Reshaping a minibinder against proteasome assembly chaperone 1

The target was proteasome assembly chaperone 1 from a leafhopper (Cicadellidae). The binding site centred on an extended loop and the helix that follows it, with a strand and further loops alongside.

Target sequence: MATYFGEIIEPNSRCFVTDGEECSIENRYSLESEISTTDEVVPTHEYILIACGKIMHDFVMTFLISNHTKVVEKYSIVLKPTDSEKFTKKKMTYTLYNLTANTVLFVCEQLPHLYFANSLLVKLKPWIEKAKHTIVLTTDHMSNFKPRGGLQPFLRSLRTNCCTMKVEAANLELPNTISGLSAAVMSWCQGHKKSAVVYTVYVEAPHLDSIIAEPLLHLMKTPHFCHLPISANTNKLQVIIHNAQLQNSNLYL

Starting minibinder, 67 residues: MRKNFFMKIGNEFVFMATENWDEAIEVAKEVLKDYKEEYDVDEPVTITISDEDGNIVETISDDDDDD

Predicted complex (target, then binder):
């Protein structure tokens, strides 16, 4: 499709919705920057952490982010209005934090469509380029693991060729794959000879709980994470668990 | 020997490791098929496979027959 439009292979995903000719997703959504310090040179840093998905969002907000954590960049994907919608909740926000002097954290709770993984990657590239190491944290459902395995959450890792980090999680078994923003980041890092690792926690539950948190907290004690300020705030965890339980009981439901 | 590959189809990426080339090809064909089904694409779609250095080493299209 893009090849037929002039040199880019773009599947008909831009047309899957309604208008057909341009990417329909691009017509419904726009990526905007709300807070940016990129007018300045992006500083060199040891790590960029990229937390993907609801469970990882909730984990980092519970254990790594505090009210003292500085926001550096903020982006949003905004749904353009249609005549039948009220549009009060048409904005998804993505935040880059300074966790420490040496570590930045990007948080991507959810994408409205996988199409936007590349758009967010474009925004992240200057920060990844200035990082010595890139660490991606993501989850997947256990039913997607090949061969289908156990009932307890478990952690797997996959590294780029130029990864120099000590990785203490088991390698991801063949033929399992990484997709979404996680894959976009890892693919860019691979092709640009960057040191990177993705950690995937395979889970049954749709929300963070203490069972899922356990392998993640263990990971935080390993060499490339142990410098991070870990909050032991059990009240935050209980609030997140409570809100997840309310969502489950609010069936249209 | 395990090697890293990444695949690109449209604006989406897949990242994986494999021990043999035939496995990477089979995964790419499955990704292409799943992509066409998920997005209901009628037009020809191409997936590329890039090696550890970022070179495209294979291109698979769904309008390629095996002849």
């Amino acid at each position: 499709m893009a090849t037929y439009f002039g040199e880019i292979i773009e599947p008909n995903s831009r047309c899957f919705v309604t208008d057909g000719e341009e990417c329909s997703i691009e017509n419904r959504y726009s990526l905007e920057s709300e807070i940016s310090t990129t007018d300045e040179v992006v500083p060199t840093h040891e790590y960029i952490l990229i937390a993907c998905g609801k469970i990882m969002h909730d984990f980092v907000m519970t254990f790594l982010i505090s009210n003292h954590t500085k926001v550096v960049e903020k982006y949003s994907i905004v749904l353009k209005p249609t005549d039948s919608e009220k549009f009060t909740k048409k904005k998804m926000t993505y935040t880059l934090y300074n966790l420490t002097a040496n570590t930045v954290l990007f948080v991507c709770e959810q994408l409205p469509h996988l199409y936007f993984a590349n758009s967010l990657l474009v925004k992240l590239k200057p920060w990844i380029e200035k990082a010595k190491h890139t660490i991606v944290l993501t989850t997947d459902h256990m039913s997607n693991f090949k061969p289908r395995g156990g009932l307890q959450p478990f952690l797997r890792s996959l590294r780029t060729n130029c990864c120099t980090m000590k990785v203490e999680a088991a390698n991801l078994e063949l033929p399992n794959t990484i997709s979404g923003l996680s894959a976009a980041v890892m693919s860019w890092c691979q092709g640009h000879k960057k040191s990177a690792v993705v950690y995937t926690v395979y889970v049954e539950a749709p929300h963070l709980d203490s069972i899922i948190a356990e392998p993640l907290l263990h990971l935080m004690k390993t060499p490339h994470f142990c410098h991070l300020p870990i909050s032991a705030n059990t009240n935050k965890l209980q609030v997140i668990i409570h809100n997840a339980q309310l969502q489950n009981s609010n069936l249209y439901l | 020997m395990r090697k890293n590959f990444f695949m690109k189809i449209g604006n989406e990426f897949v990242f994986m490791a494999t021990e043999n080339w035939d496995e990477a090809i089979e995964v790419a064909k499955e990704v292409l098929k799943d992509y066409k089904e998920e997005y209901d694409v009628d037009e020809p779609v191409t997936i590329t496979i890039s090696d550890e250095d970022g070179n495209i080493v294979e291109t698979i299209s769904d309008d390629d027959d095996d002849d």

All structures and outcomes here were computed, and none was tested by experiment.

At the start, the binder's second strand ran along the target's loop, with a backbone hydrogen bond between binder Phe15 and target Ile178. The rings of binder Phe13 and Phe15 rested against the helix around target Ala183. Each round made swaps in the incumbent, the best design so far, and they were carried forward only if the variant displaced it. All swaps were in the binder, and every residue numbered above 67 belongs to the target.

Round 1 put isoleucine in place of Phe13, leucine in place of Val27 and glutamine in place of Tyr35. Predicted binding was sharply reduced. Phe13 had lain against the target's Asn118, Ala183, Ala184 and Ser187, so losing its ring may have mattered most, but the variant gave no reliable complex to inspect.

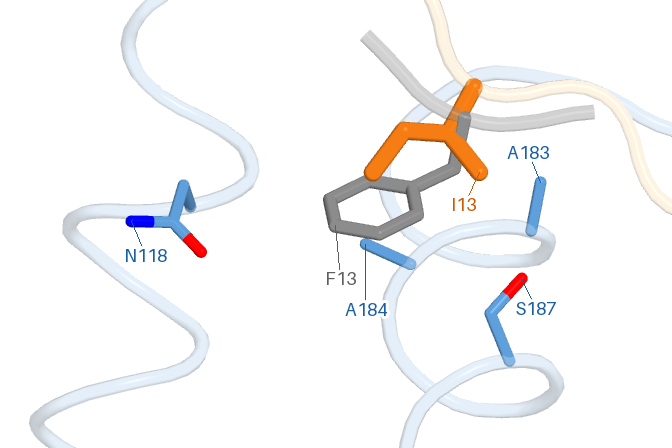
Isoleucine (orange) in place of binder Phe13 (gray), with target Asn118, Ala183, Ala184 and Ser187 in blue. Each close-up shows one of several predicted models, with close polar atoms joined by dashes; the discussion ignores those that don't recur across predictions.

Round 2 tried tyrosine in place of Arg2 and leucine in place of Met16, and predicted affinity was far lower. Arg2 had hydrogen-bonded to the backbone of target Leu172, while Met16 had touched Thr177. The variant could not be placed with confidence, leaving the cause unclear.

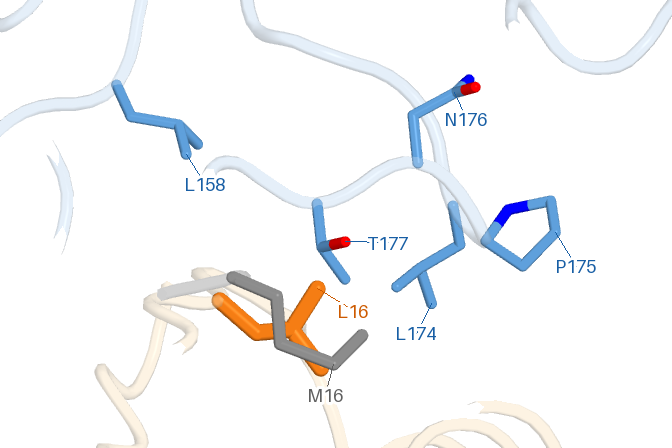
Leucine in place of binder Met16, with target Leu174, Pro175 and Thr177.

With methionine in place of Asn11 and tyrosine in place of Glu52, both in loops, round 3 was inferior by the score. Met11 still met target Tyr115, but Tyr52 gave up the hydrogen bonds to Asn161 and Gln190. Binder Asn4 also lost Gln190, suggesting a disturbed polar patch.

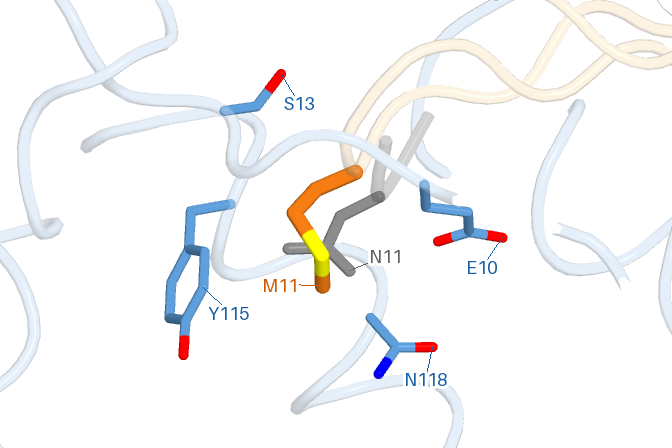
Methionine in place of binder Asn11, with target Tyr115 and Asn118.

Round 4 brought tyrosine in place of Asn11, leucine in place of Glu12 and glutamate in place of Asp42. Predicted binding was greatly improved, and this became the incumbent. Where Asn11 had reached only target Tyr115, Tyr11 also spread over Ile25, His113 and Leu114. Leu12 offered Leu114 a nonpolar neighbour instead of a charge, while Glu42 made no lasting contact. The binder shifted, and its Phe13 gained a backbone hydrogen bond with Gly180. Better coverage of a largely hydrophobic patch is a plausible explanation.

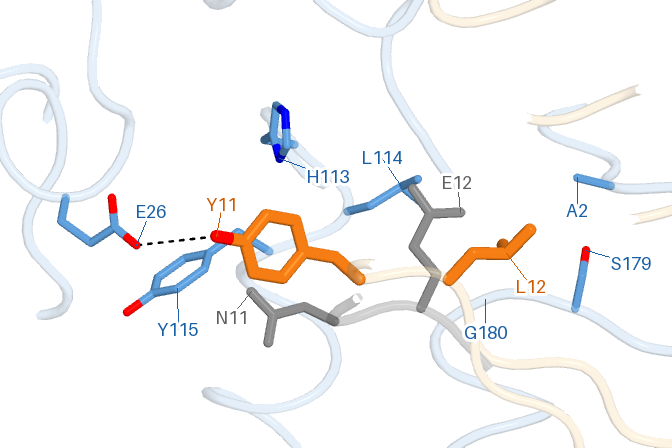
Tyrosine and leucine in place of binder Asn11 and Glu12, with target His113, Leu114 and Tyr115.

In round 5 came leucine in place of Phe6, methionine in place of Leu12, aspartate in place of Glu30 and methionine in place of Glu52. Predicted affinity was lower. Positions 6 and 12 kept their partners, but the shorter Asp30 lost a salt bridge to target Lys146, and Met52 lost the hydrogen bonds to Asn161 and Gln190. Either polar loss could have contributed.

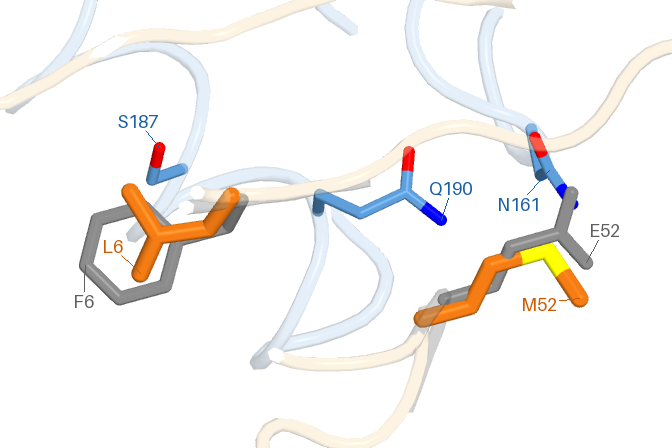
Methionine and leucine in place of binder Glu52 and Phe6, with target Asn161, Ser187 and Gln190.

Lysine in place of Glu23, phenylalanine in place of Tyr39 and tyrosine in place of Glu52 reduced predicted binding in round 6. On the binder's helix, Phe39 added contacts with the target's Phe5 and Phe16, while Lys23 let go of Pro175. Position 52 again lost its hydrogen bonds, and the extra nonpolar contact apparently did not compensate.

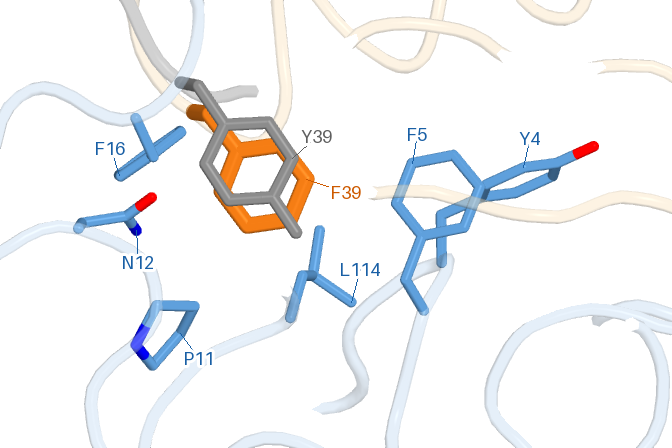
Phenylalanine in place of binder Tyr39, with the target's Phe5, Pro11, Phe16 and Leu114.

Round 7, with glycine in place of Tyr11 and proline in place of Phe13, was far inferior by the score. Glycine had no side chain to cover the patch around target Leu114. Proline, which lacks a backbone NH and fits strands poorly, lost the bond with Gly180 and the contact with Asn118. The binder also moved on the target.

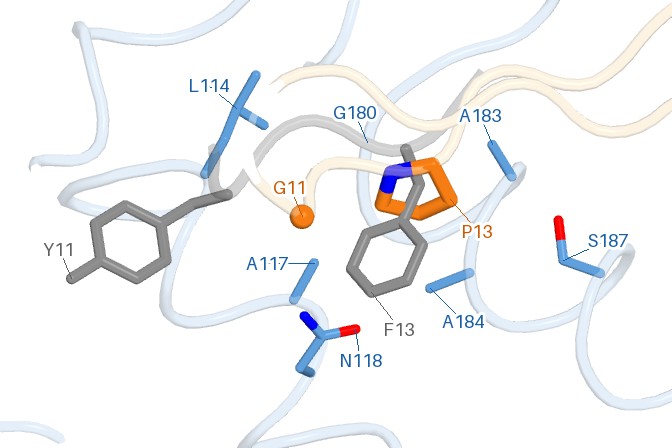
Proline and glycine in place of binder Phe13 and Tyr11, with target Leu114, Asn118 and Gly180.

Round 8 used tryptophan in place of Phe6 and asparagine in place of Tyr11. Predicted affinity came out lower. In a shifted complex, Trp6 reached beyond target Ser187 to Gln190 and Gly191, but Asn11 touched only Asn118. The loss of tyrosine's broad footprint may have outweighed anything tryptophan added.

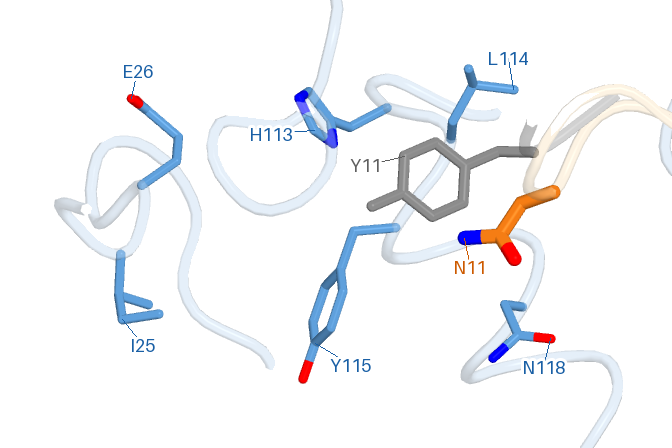
Asparagine in place of binder Tyr11, with the target's Ile25, His113, Leu114, Tyr115 and Asn118.

Tyrosine in place of Phe13 and glutamine in place of Ala17 improved predicted binding in round 9, giving a new incumbent. Tyr13 kept the contacts with target Ala183, Ala184 and Gly180 and added a hydrogen bond to Asn118. Along the same strand, Ala17 had hardly reached the target, whereas Gln17 lay against Leu158 and hydrogen-bonded to Asn171. Both swaps found polar partners, so either may have helped. Binder Glu30 lost its salt bridge, which was evidently dispensable.

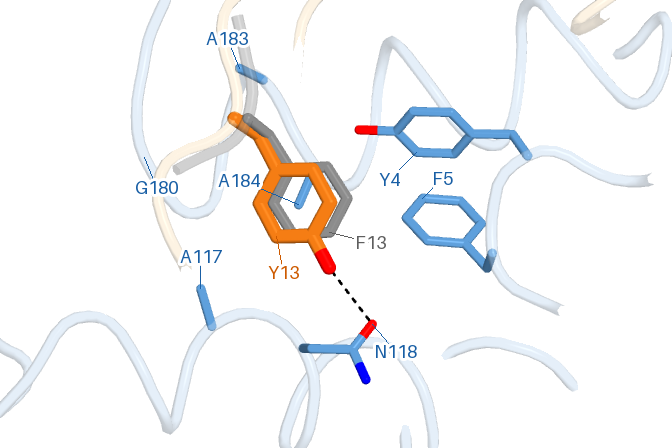
Tyrosine in place of binder Phe13, with target Asn118, Gly180, Ala183 and Ala184.

Round 10 combined tyrosine in place of Phe6, histidine in place of Val14, tryptophan in place of Thr18 and arginine in place of Thr46. It was much inferior by the score. Phe6 had touched target Ser187 and Gln190, and Val14 had touched Thr177. Larger side chains may have crowded the interface, but no dependable structure emerged to show it.

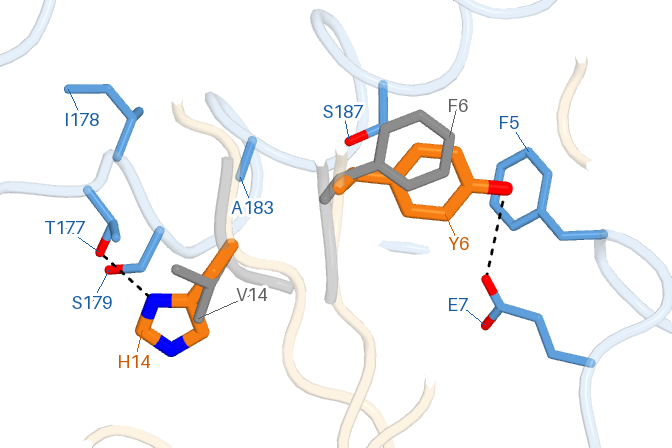
Histidine and tyrosine in place of binder Val14 and Phe6, with target Thr177 and Ser187.

For round 11, the swaps were histidine in place of Arg2 and serine in place of Thr46, and predicted binding was reduced. The shorter histidine lost arginine's hydrogen bond to target Leu172 and only grazed Leu174. Position 46 stayed off the interface, making position 2 the likelier cause.

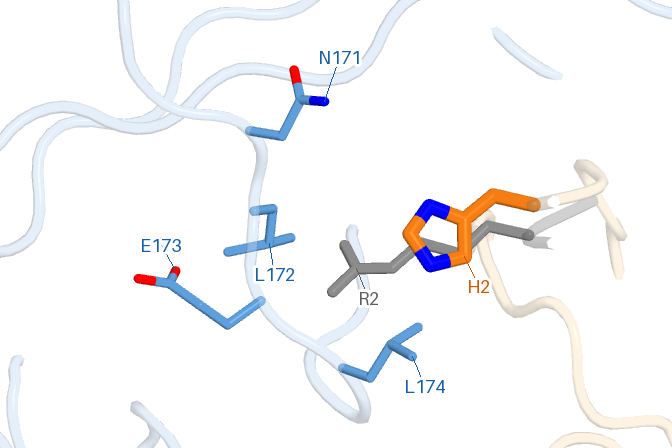
Histidine in place of binder Arg2, with target Leu172 and Leu174.

Round 12 put leucine in place of Tyr13 and methionine in place of Glu43. Predicted affinity was much lower. Leu13 preserved the backbone bond with target Gly180 but lost Asn118 and Ala183, while Met43, in a loop, picked up the target's Thr18. Together with round 1, this suggested that position 13 needed a flat ring and that hydrophobicity alone was not enough.

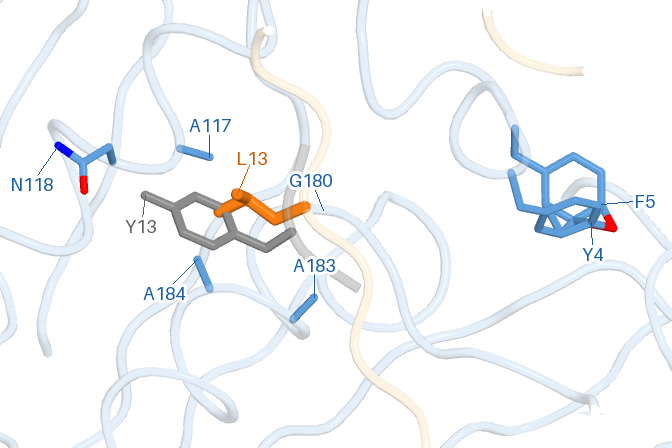
Leucine in place of binder Tyr13, with target Asn118, Gly180, Ala183 and Ala184.

Glutamine in place of Phe15, isoleucine in place of Met16 and isoleucine in place of Thr48 left predicted binding greatly reduced in round 13. Gln15 held on to target Leu158 and the Ile178 backbone but lost Ala183, Met186, Ser187 and Gln190. The binder shifted, with Ile16 exchanging Pro175 for Leu174 and Ile48 out of contact. A polar amide was probably a poor substitute for the ring against the target's helix.

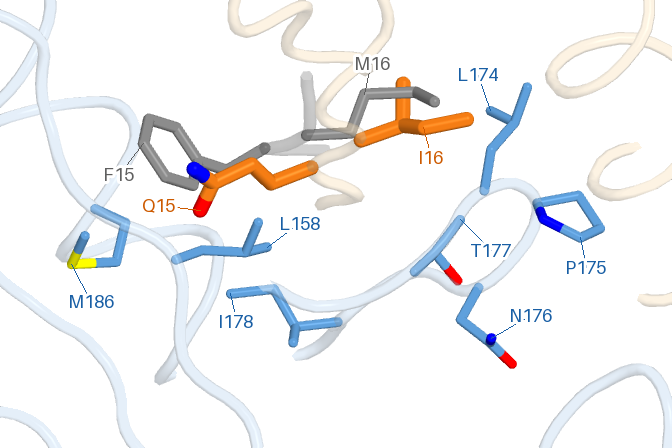
Glutamine and isoleucine in place of binder Phe15 and Met16, with target Leu158, Thr177, Ile178 and Met186.

Round 14 introduced aspartate in place of Phe6, leucine in place of Tyr11 and methionine in place of Phe15. The result was far inferior by the score. Asp6 hydrogen-bonded to target Ser187 but left Gln190, Leu11 lost His113, and Met15 kept Leu158 and Met186 while losing Ala183 and Ser187. With three rings removed together, the cost could not be assigned to one.

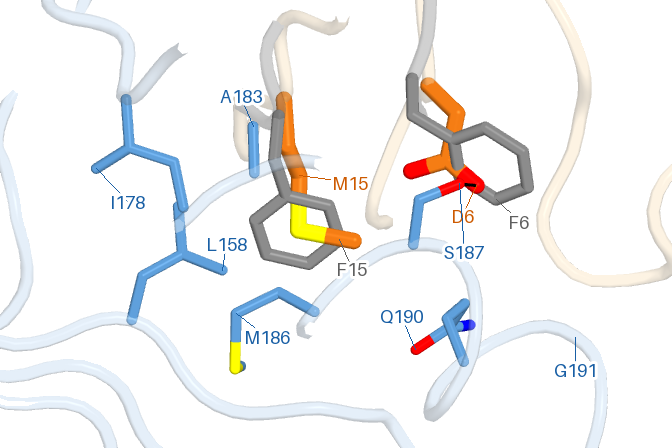
Methionine and aspartate in place of binder Phe15 and Phe6, with target Leu158, Met186, Ser187 and Gln190.

With phenylalanine in place of both Leu12 and Tyr39, and alanine in place of Glu52, round 15 had lower predicted affinity. Phe12 added the target's Thr3 and Ser179, and Phe39 stayed on Leu114. However, position 52 lost its backbone hydrogen bond to Gln190 and binder Tyr11 slipped off His113, which may have outweighed the additions.

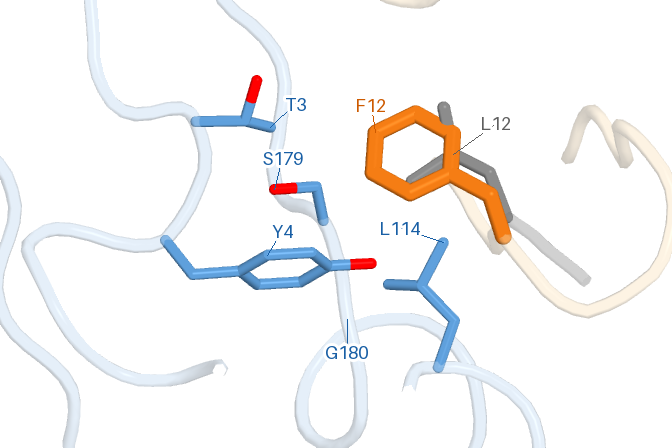
Phenylalanine in place of binder Leu12, with the target's Thr3, Leu114 and Ser179.

Round 16 tried methionine in place of Phe6, alanine in place of Met16, glutamine in place of Glu30 and glutamate in place of Thr59. It was superior by the score and took over as incumbent. Met6 retained target Ser187 and Gln190, Ala16 kept Thr177 but not Pro175, and the other two made no lasting contact. Elsewhere, the binder's Phe5 and Thr18 settled against Leu174 as its Glu19 withdrew, and its Tyr11 regained target Ile25. Slimmer side chains may have allowed a closer fit, though no swap was tested alone.

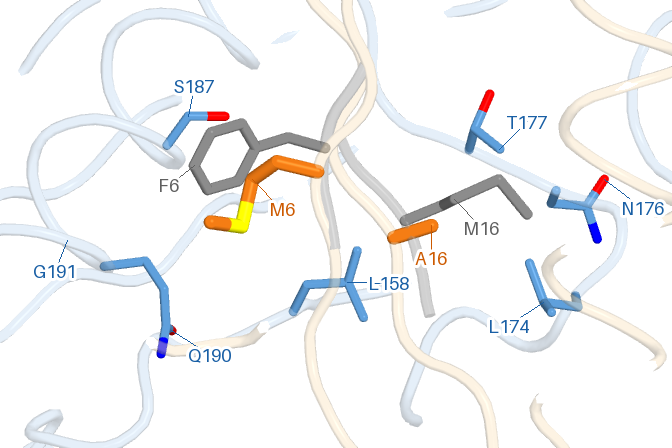
Alanine and methionine in place of binder Met16 and Phe6, with target Leu174, Thr177, Ser187 and Gln190.

In round 17, the binder's helix received tyrosine in place of Glu23, valine in place of Ala24 and tryptophan in place of Gln30. Predicted binding was essentially unchanged, so the incumbent stayed. Tyr23 touched target Leu174 as glutamate had, Val24 sat clear, and Trp30 reached Lys146. Lost contacts with the target's Ile25 and Thr3 may have offset that gain.

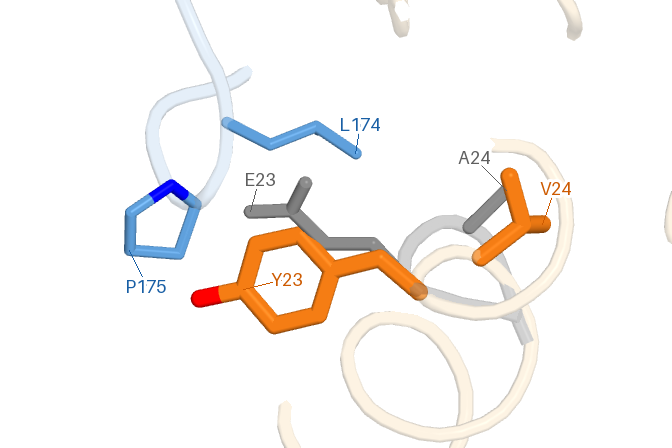
Tyrosine and valine in place of binder Glu23 and Ala24, with target Leu174 and Pro175.

Round 18 put serine in place of Met6, valine in place of Ala16 and aspartate in place of both Glu23 and Glu38. Predicted affinity was about the same, and the swaps were not kept. Ser6 traded packing for a hydrogen bond to target Ser187, Val16 and Asp23 kept their partners, and Asp38 only brushed target Thr3. These positions seemed fairly tolerant.

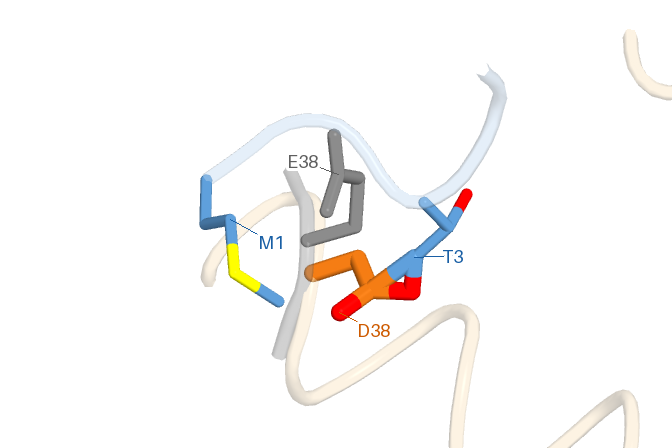
Aspartate in place of binder Glu38, with the target's Met1 and Thr3.

The best design was therefore that of round 16, which also carried the swaps from rounds 4 and 9. Its predicted binding was greatly improved over the start, and its interface was modelled with confidence.

Final sequence: MRKNFMMKIGYLYVFAQTENWDEAIEVAKQVLKDYKEEYDVEEPVTITISDEDGNIVEEISDDDDDD

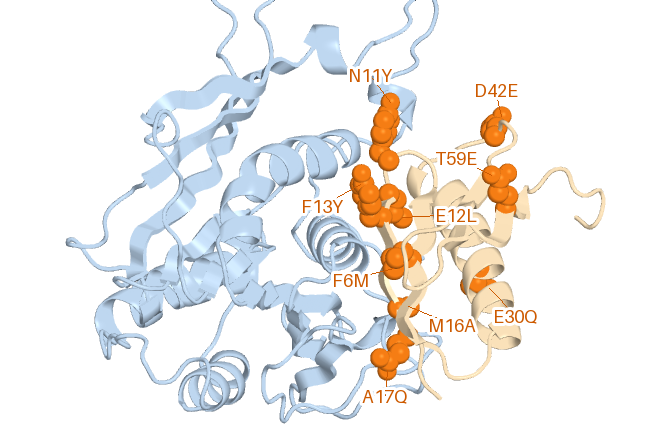
The final complex, with the target pale blue, the binder pale orange and side chains that differ from the start as orange spheres.

The predictions favored a binder anchored by its second strand, with backbone hydrogen bonds from positions 13 and 15 to target Gly180 and Ile178. Aromatic side chains appeared to carry the interface: binder Tyr11 over the patch around Leu114 and Tyr115, Tyr13 against Ala183 and Ala184 while bonding to Asn118, and Phe15 against Leu158 and Met186. Around them, the preferred binder had a nonpolar leucine at 12, a small residue at 16 and a glutamine at 17 long enough to reach Asn171. Its Asn4, Glu52 and Asp53 formed a polar edge facing Asn161, Gln190 and Lys193, while position 6 managed without a ring.

The predictions went against variants that removed the ring at binder position 11, 13 or 15, replaced Arg2, or put a nonpolar or aromatic residue in place of Glu52. Since swaps always came in groups, these are patterns rather than isolated effects. New contacts at the margins did not make up for losses in the aromatic centre or along the polar edge.